# Fitting a nanobody to a bacterial NTF2 family protein

How do you hold on to a surface where small nonpolar side chains sit among charges of both signs and exposed backbone groups? A binder has to cover the greasy parts while giving each polar group it buries a substitute for water. That was the problem at this site, a patch of helices and loops on a bacterial nuclear transport factor 2 (NTF2) family protein.

Target sequence: MIDQRRAEDYAREWVEAWNAHDLDRIMAHYDDDVVFTSPFVAEVTGGADGTIEGAASLRPYFTAALARSPDLHFADVSVLVGASSVCLLYRTVRGLRAAEVMVVDEGRVRRVYAHYAPAAGS

Starting nanobody (VHH), 118 residues: QVQLQESGGGLVQAGGSLRLSCAGSGRLSDFTAVAWFRQAPGKEREFVSSIEMKYGTSVYRDSVKGRFTIARDNAANAVYLQMNSLKPEDTAVYYCAAVYFRRKKQYWGQGTQVTVSS

Here is the predicted structure of the unmutated complex.
Amino acid sequence: MIDQRRAEDYAREWVEAWNAHDLDRIMAHYDDDVVFTSPFVAEVTGGADGTIEGAASLRPYFTAALARSPDLHFADVSVLVGASSVCLLYRTVRGLRAAEVMVVDEGRVRRVYAHYAPAAGS
Amino acid sequence: QVQLQESGGGLVQAGGSLRLSCAGSGRLSDFTAVAWFRQAPGKEREFVSSIEMKYGTSVYRDSVKGRFTIARDNAANAVYLQMNSLKPEDTAVYYCAAVYFRRKKQYWGQGTQVTVSS
């Protein structure tokens, strides 16, 4: 079961790692066998699947994402706690709302579902 | 301040090959990654491929997988994009970018035109 204070500490480290663009700190959060699903995987790769299996494949994808977005910055971070997962709520550099549901096992992320709201006022 | 220059573009018939080179005024192996992007007229710039300079691992846009190969040559201080089985939809200006992730710094070349005729 996930403690609220530990979830908040995790969210802080995760956001700090991303906002520092520190790929090694980012990757330290993920299990070797992580499964990562995001609409931005499809956008970056041009494929339809949006899912990456394994940290060895996730790292090159994050390299591409950081190369595409040198101004990447996550703001307004909060956390919701599930039974075996956390949901990180944040805003992207353009202010878009985001939610990332992360299934955690033994302190490492094993599954991710990333979600993004459309731009406001379109 | 690092300056990058692409070379190797040109006109080629569909099915042909080109090799693009990215050279820098500073040592490319000091960057976190080098990436290729392309932009066709009227379209947004899109990611093509990148290589992480420390580990040599690469990632490709799905539409170029199996046709394009990114490679580094640290002795020559260059990163290459080998483009095989070229298609008219590969026509674009190709840019290399060198990226320091932690410094949030990214340096771009001026671009090289690739034109694939049918």

All structures and effects on binding here were computed, and none was measured. Numbering is sequential along each chain rather than by an antibody scheme. A script chose the swaps, always in the binder, and each design was built on the running best and compared with it.

## CDR3 and the patch around target H21 and D22

Design 1 placed Y55D and R102H in the starting nanobody, and predicted binding shifted very unfavorably. Y55, in CDR2, had rested against target R59, while R102, in CDR3, had formed a salt bridge with target D22. The variant could not be placed reliably on the target. Histidine is shorter than arginine and mostly neutral, so a lost charge pair was a plausible cause, though either swap could have contributed.

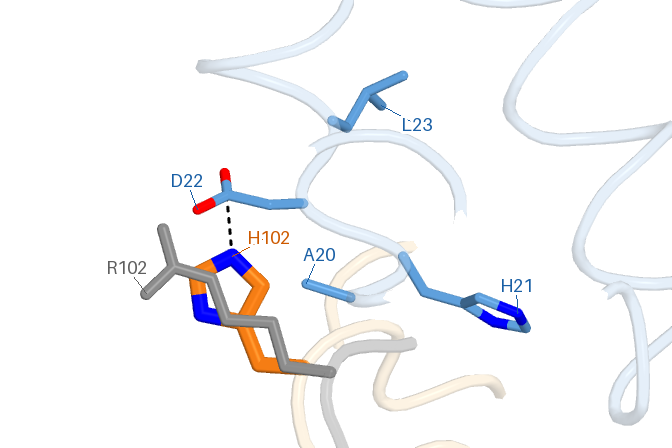
R102H near target A20, H21, D22 and L23, with the old side chain in gray, the new one in orange and target residues in blue. In every panel, a dashed line is a polar contact in that particular model; some don't hold up in repeat predictions, and the text doesn't count them.

Following Y55F and R102L, design 2 was expected to bind far less tightly than the start. Its position on the target was also uncertain. Phenylalanine preserved the ring that had met target R59, whereas leucine offered no charge to target D22. That made R102L the likelier culprit on chemical grounds.

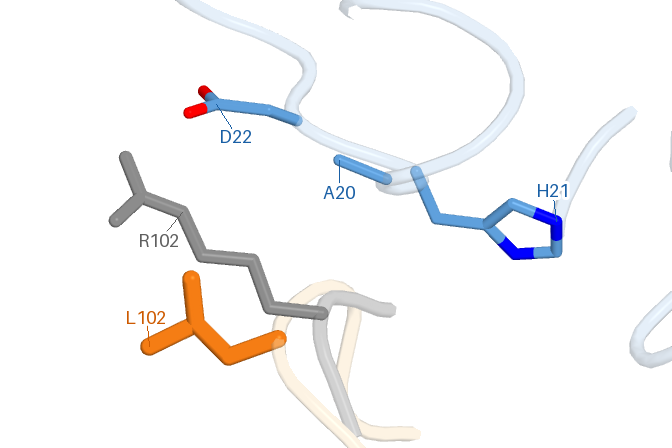
R102L laid onto the earlier design's pose, beside target A20, H21 and D22.

Once A33Y and R102L were made in design 3, the modelled grip was much looser, with no dependable binding mode. A33, in CDR1, had only grazed target T63. Tyrosine may have been too bulky there, but the simultaneous removal of the partner for target D22 prevented a separate verdict. The starting sequence remained the running best.

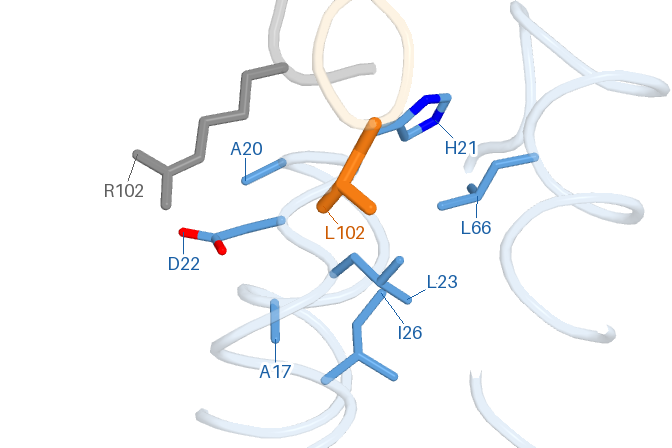
R102L superimposed on the earlier pose, with target residues including A20, H21, D22 and L23.

Design 4 put F101I alone on the binder, and predicted binding went up. This CDR3 phenylalanine had lain against target H21, T63, L66 and A67, and isoleucine kept the first three while trading A67 for L23. In CDR2, E52 also gained packing against target P60 and T63, plus a hydrogen bond to T63. The smaller hydrophobe may have let CDR2 settle closer. F101I was carried forward.

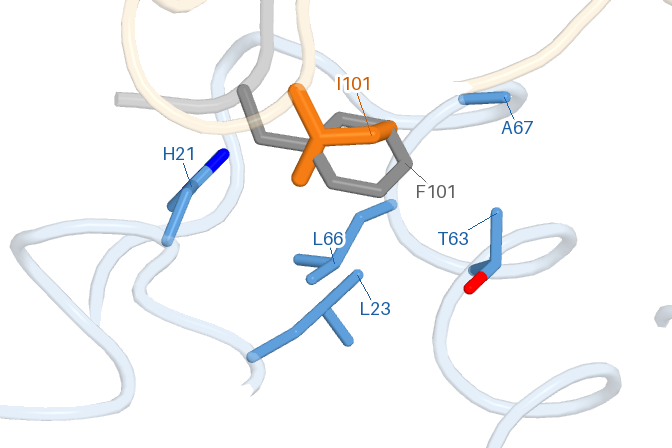
F101I among target H21, L23, T63, L66 and A67.

The model suggested that I101E, design 5, severely hindered recognition of the target. Isoleucine had nestled among target H21, L23, T63 and L66, but glutamate gave no credible complex. A carboxylate is costly to strip of water, and this largely nonpolar patch probably offered little in return.

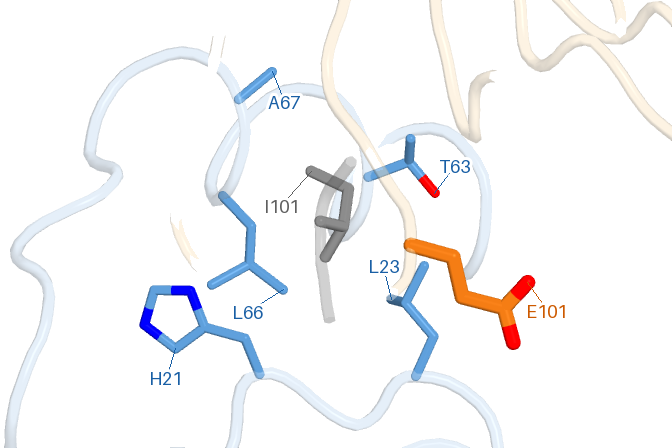
I101E overlaid on the earlier pose, facing target H21, L23, T63, L66 and A67.

T32A and R102I, placed in the running best as design 6, shifted computed binding sharply for the worse. T32, in CDR1, had merely brushed target L23 and T63, while R102 had held the salt bridge to target D22. The new contacts were too uncertain to read. I would suspect the missing charge, although the CDR1 swap could not be cleared.

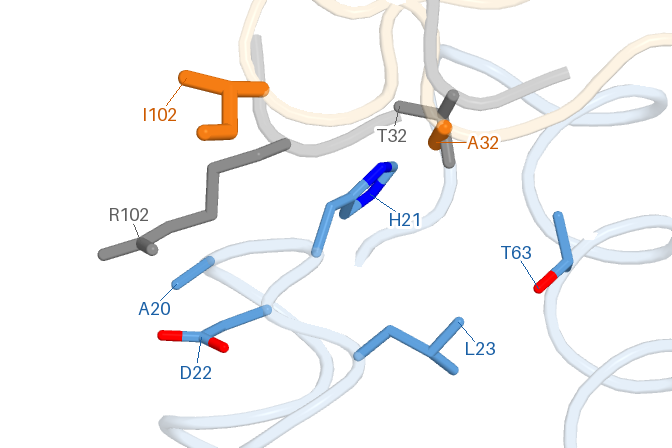
R102I and T32A with target A20, H21, D22, L23 and T63.

## The target backbone at A67 and R68

Following Y55M and Q106R, design 7 was predicted to bind more tightly. Methionine gave up the tyrosine's contact with target R59 and found no consistent partner. In the running best, CDR3 residue Q106 had only leaned on target P70. Arginine kept that contact and made hydrogen bonds to the backbone of target A67 and R68.

Arginine's long reach and multiple donors suit the carbonyls left exposed at the end of a helix. That made Q106R the more plausible source of the gain, but neither swap was tested alone. Both were carried forward.

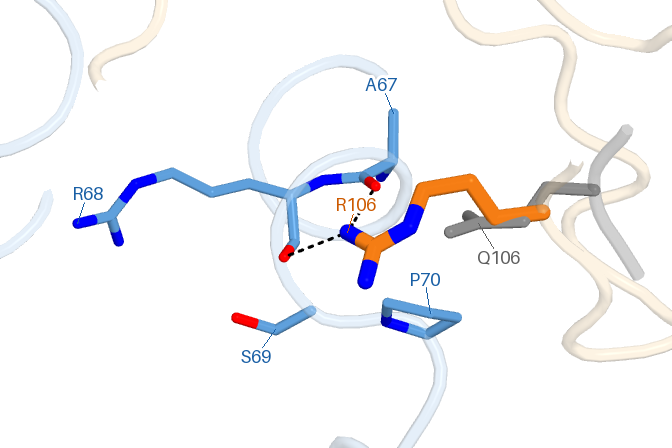
Q106R beside target A67, R68, S69 and P70.

## The face around target T63 and L66

Once I101F was made in design 8, the modelled grip was about as tight as that of the running best. The restored phenylalanine touched target A67 instead of L23, and its backbone formed a hydrogen bond to target H21. Meanwhile binder E52 lost its packing against target P60 and T63 and its hydrogen bond to T63. Gains and losses apparently cancelled, so isoleucine's earlier advantage seemed to depend on the surrounding sequence. The running best kept I101.

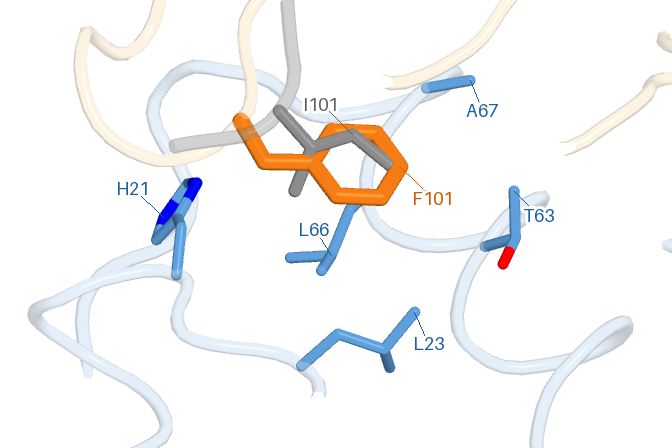
I101F against target H21, L23, T63, L66 and A67.

Design 9 combined T32D with I101F, and predicted binding rose. F101 again made the backbone hydrogen bond to target H21, this time while retaining all of isoleucine's neighbors, including target L23. Binder E52 and T57 lost contact with target P60, and E52 lost its hydrogen bond to target T63.

Since I101F alone had been neutral in the same background, the comparison pointed to T32D, at least alongside phenylalanine. Yet neither threonine nor aspartate at 32 held a steady target contact, so direct contacts did not explain the benefit. An effect on loop shape or longer-range electrostatics was possible. This design became the running best.

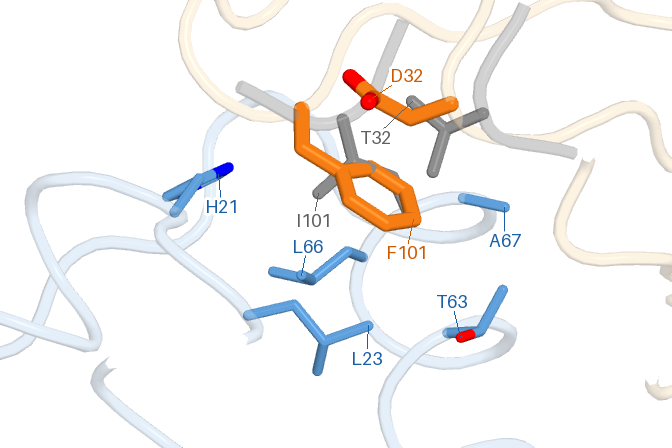
I101F and T32D with target H21, L23, T63, L66 and A67.

For design 10, the model suggested that F101P greatly impaired recognition. No trustworthy arrangement replaced the old one, in which F101 had covered target H21, L23, T63 and L66. Proline has little reach, lacks a backbone NH and restricts loop shape, so it may have disrupted both the packing and the hydrogen bond to target H21.

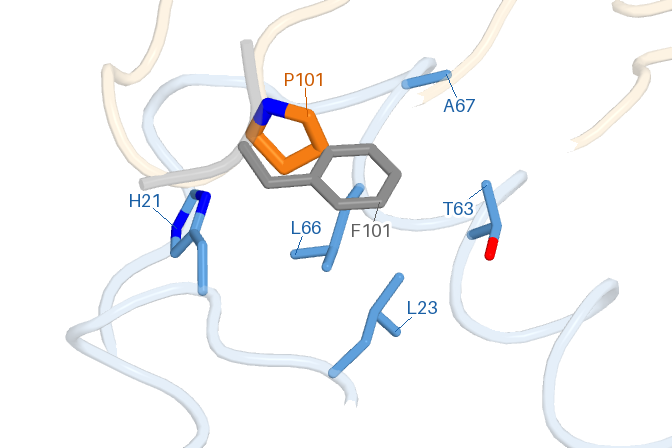
F101P near target H21, L23, T63, L66 and A67.

A33I and S58G, introduced in design 11, shifted predicted binding unfavorably. I33 pressed against target T63 and L66, where alanine had hardly reached T63, and CDR2 position 58 stayed at the fringe of target P60. Binder T57 regained contact with P60. However, F101 lost its hydrogen bond to target H21 and its packing against T63, and R102 lost its salt bridge to target D22. The added packing seemed to come at the expense of more valuable CDR3 interactions, and neither swap was kept.

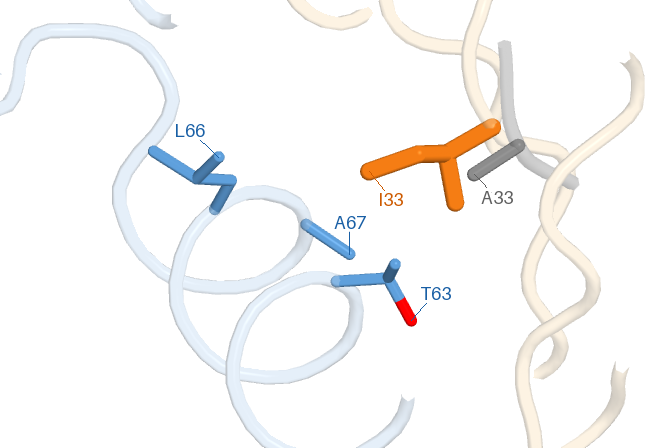
A33I next to target T63, L66 and A67.

Following A33F and S50F, design 12 was expected to bind far more weakly. A33 had skimmed target T63, and S50, in CDR2, had skimmed T63 and A64. With two rings in their place, the model found no convincing fit. Those light contacts may have marked places where the target helix left room only for small residues.

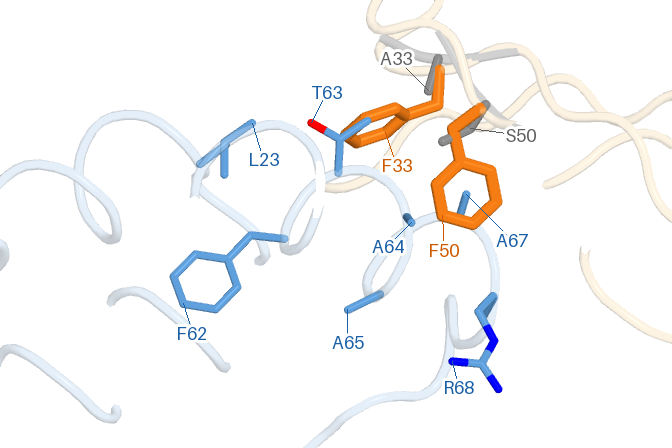
A33F and S50F laid onto the earlier pose, with target residues including L23, T63, A64 and A67.

With S58L and F101Y made in design 13, the computed grip became much looser and the docking uncertain. S58 had made only glancing contact with target P60, while F101 had sat among target H21, L23, T63 and L66. Tyrosine's hydroxyl might have been hard to accommodate there, or leucine might have disturbed CDR2. The pair left that question open.

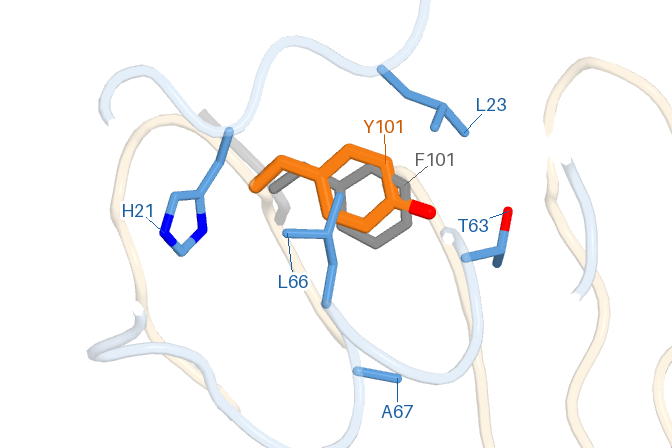
F101Y amid target H21, L23, T63, L66 and A67.

## The polar rim and the CDR2 flank

Design 14 put K104R and R106A into CDR3, and predicted binding fell steeply. R104 reproduced the lysine's contacts, a hydrogen bond to the backbone of target N19 and packing against H21. A106 still touched target P70 but lost the hydrogen bonds to the A67 and R68 backbone, and binder framework residue F47 lost contact with target R68. The visible damage thus pointed toward R106A, without proving K104R harmless.

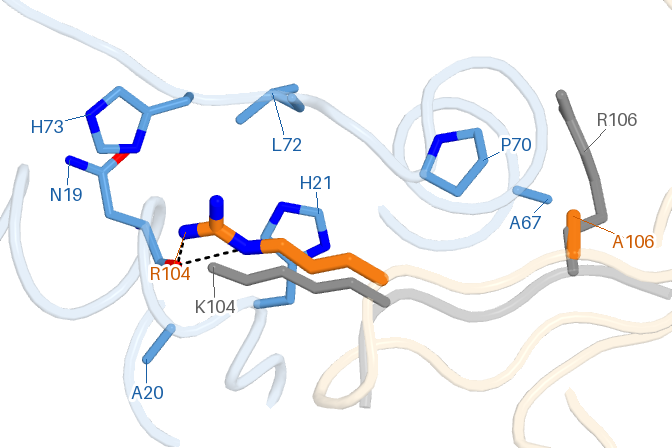
K104R and R106A with target residues including N19, H21, A67 and P70.

The model suggested that S50D and V59K, design 15, strongly hindered recognition. In CDR2, V59 had rested on target P60, and S50 had lain just within reach of T63 and A64. No reliable complex emerged. Both swaps brought charge toward an uncharged stretch of helix, where burying it was probably expensive.

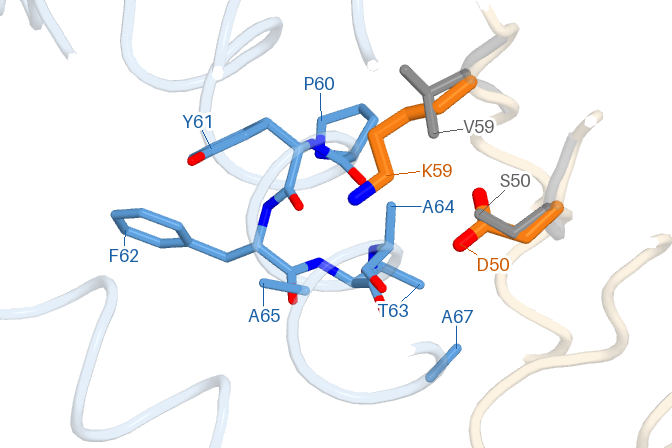
V59K and S50D overlaid on the earlier pose, along target residues including P60, T63 and A64.

R102K, placed alone in the running best as design 16, left predicted binding about where it was. Lysine preserved both the packing and the salt bridge with target D22. This suggested that a positive charge on a long side chain mattered more than arginine's particular shape. The running best retained R102.

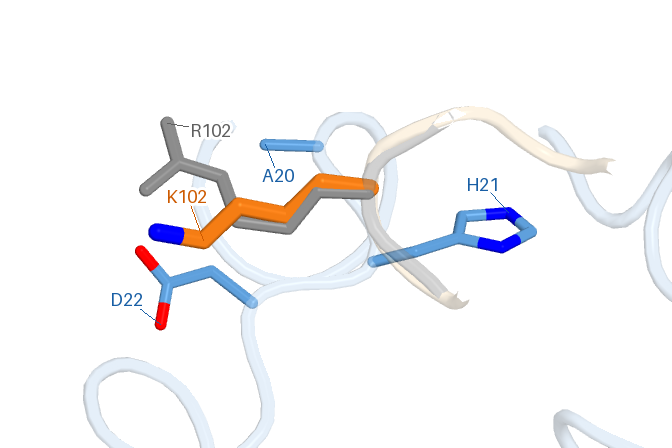
R102K beside target A20, H21 and D22.

Following V59I and K104L, design 17 was predicted to bind much less tightly, and its placement was unresolved. Isoleucine added just one carbon to the side chain that had met target P60. Leucine removed the amine that had bonded to the backbone of target N19. The latter looked like the greater loss, though crowding at 59 remained possible.

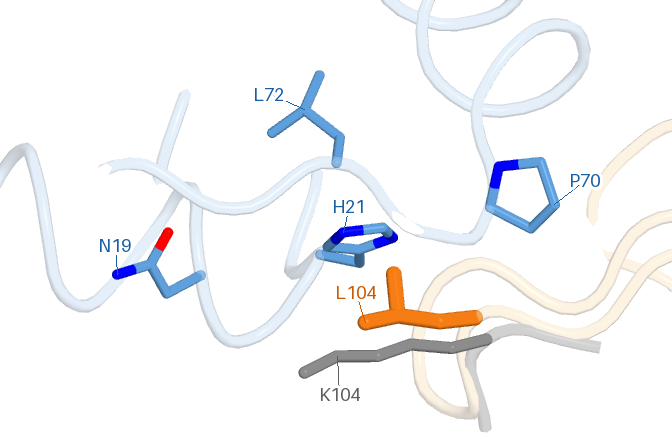
K104L superimposed on the earlier pose, near target N19, H21, P70 and L72.

Once E52Y and K104Y were made in design 18, the expected grip was far looser, again without a well-defined complex. E52 had formed a salt bridge with target R59, and K104 had engaged target N19 and H21. Bulky, neutral tyrosines probably could not reproduce those interactions, but the cost could not be divided between them.

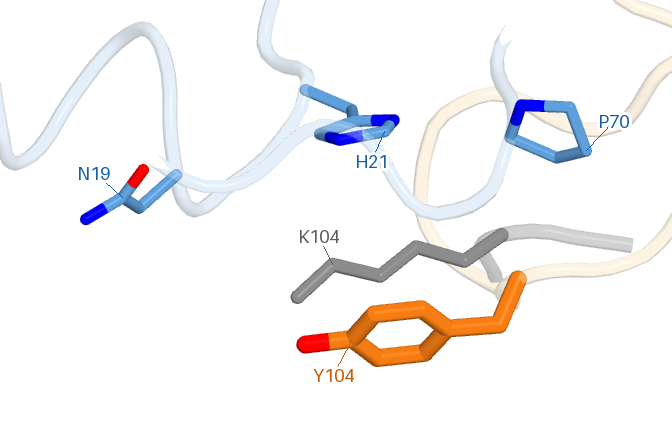
K104Y laid onto the earlier pose, with target N19, H21 and P70.

Design 19 put R102N alone on the binder, and computed binding went down. Asparagine lost target D22 and only brushed A20 and H21. A new contact between binder R61 and target T45 evidently did not compensate. Set beside the neutral result for lysine, this supported the inference that position 102 needed both reach and positive charge.

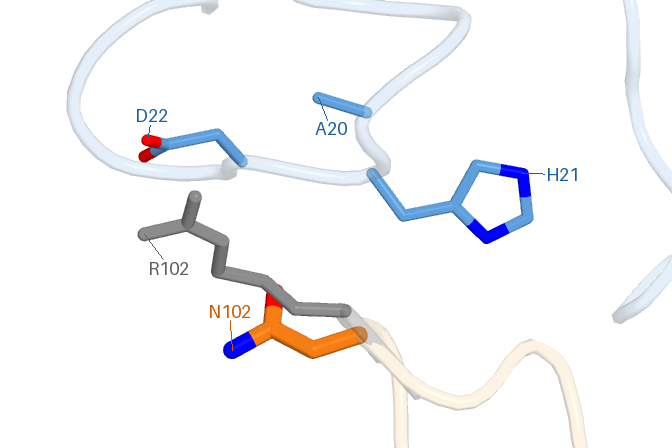
R102N near target A20, H21 and D22.

## The whole interface

The overall best was design 9, with a confidently modelled interface and far better predicted binding than the start. It carried T32D, Y55M and Q106R, while position 101 had returned to its original phenylalanine.

Final sequence: QVQLQESGGGLVQAGGSLRLSCAGSGRLSDFDAVAWFRQAPGKEREFVSSIEMKMGTSVYRDSVKGRFTIARDNAANAVYLQMNSLKPEDTAVYYCAAVYFRRKKRYWGQGTQVTVSS

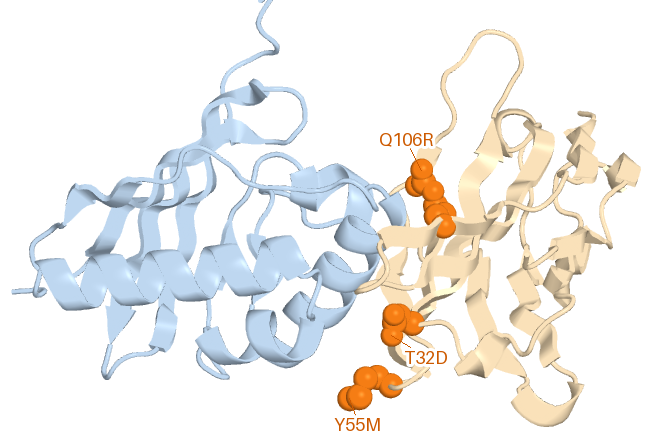
The final complex, with the target in pale blue, the binder in pale orange and the side chains changed by T32D, Y55M and Q106R as orange spheres.

The predictions favored a CDR3 with a hydrophobic anchor and long, positive side chains nearby. The anchor was phenylalanine or isoleucine at 101, against target H21, L23, T63 and L66. Arginine or lysine at 102 paired with target D22, lysine at 104 reached the backbone of target N19, and arginine at 106 bonded to the backbone of target A67 and R68.

Around that core, the best model had nonpolar support from binder F37 on target R68, F47 on target V44, A64 and R68, V59 on target P60, and V99 on target A67. Binder E52 and K54 formed salt bridges with target R59 and D24, respectively. Aspartate at 32 was favored alongside F101 despite having no steady contact.

The clearest things to avoid were glutamate or proline at 101 and loss of the charge at 102. On the weaker evidence of paired swaps, the predictions also favored keeping 33 and 50 small, leaving 50 and 59 uncharged, and preserving the long hydrogen-bond donors at 104 and 106.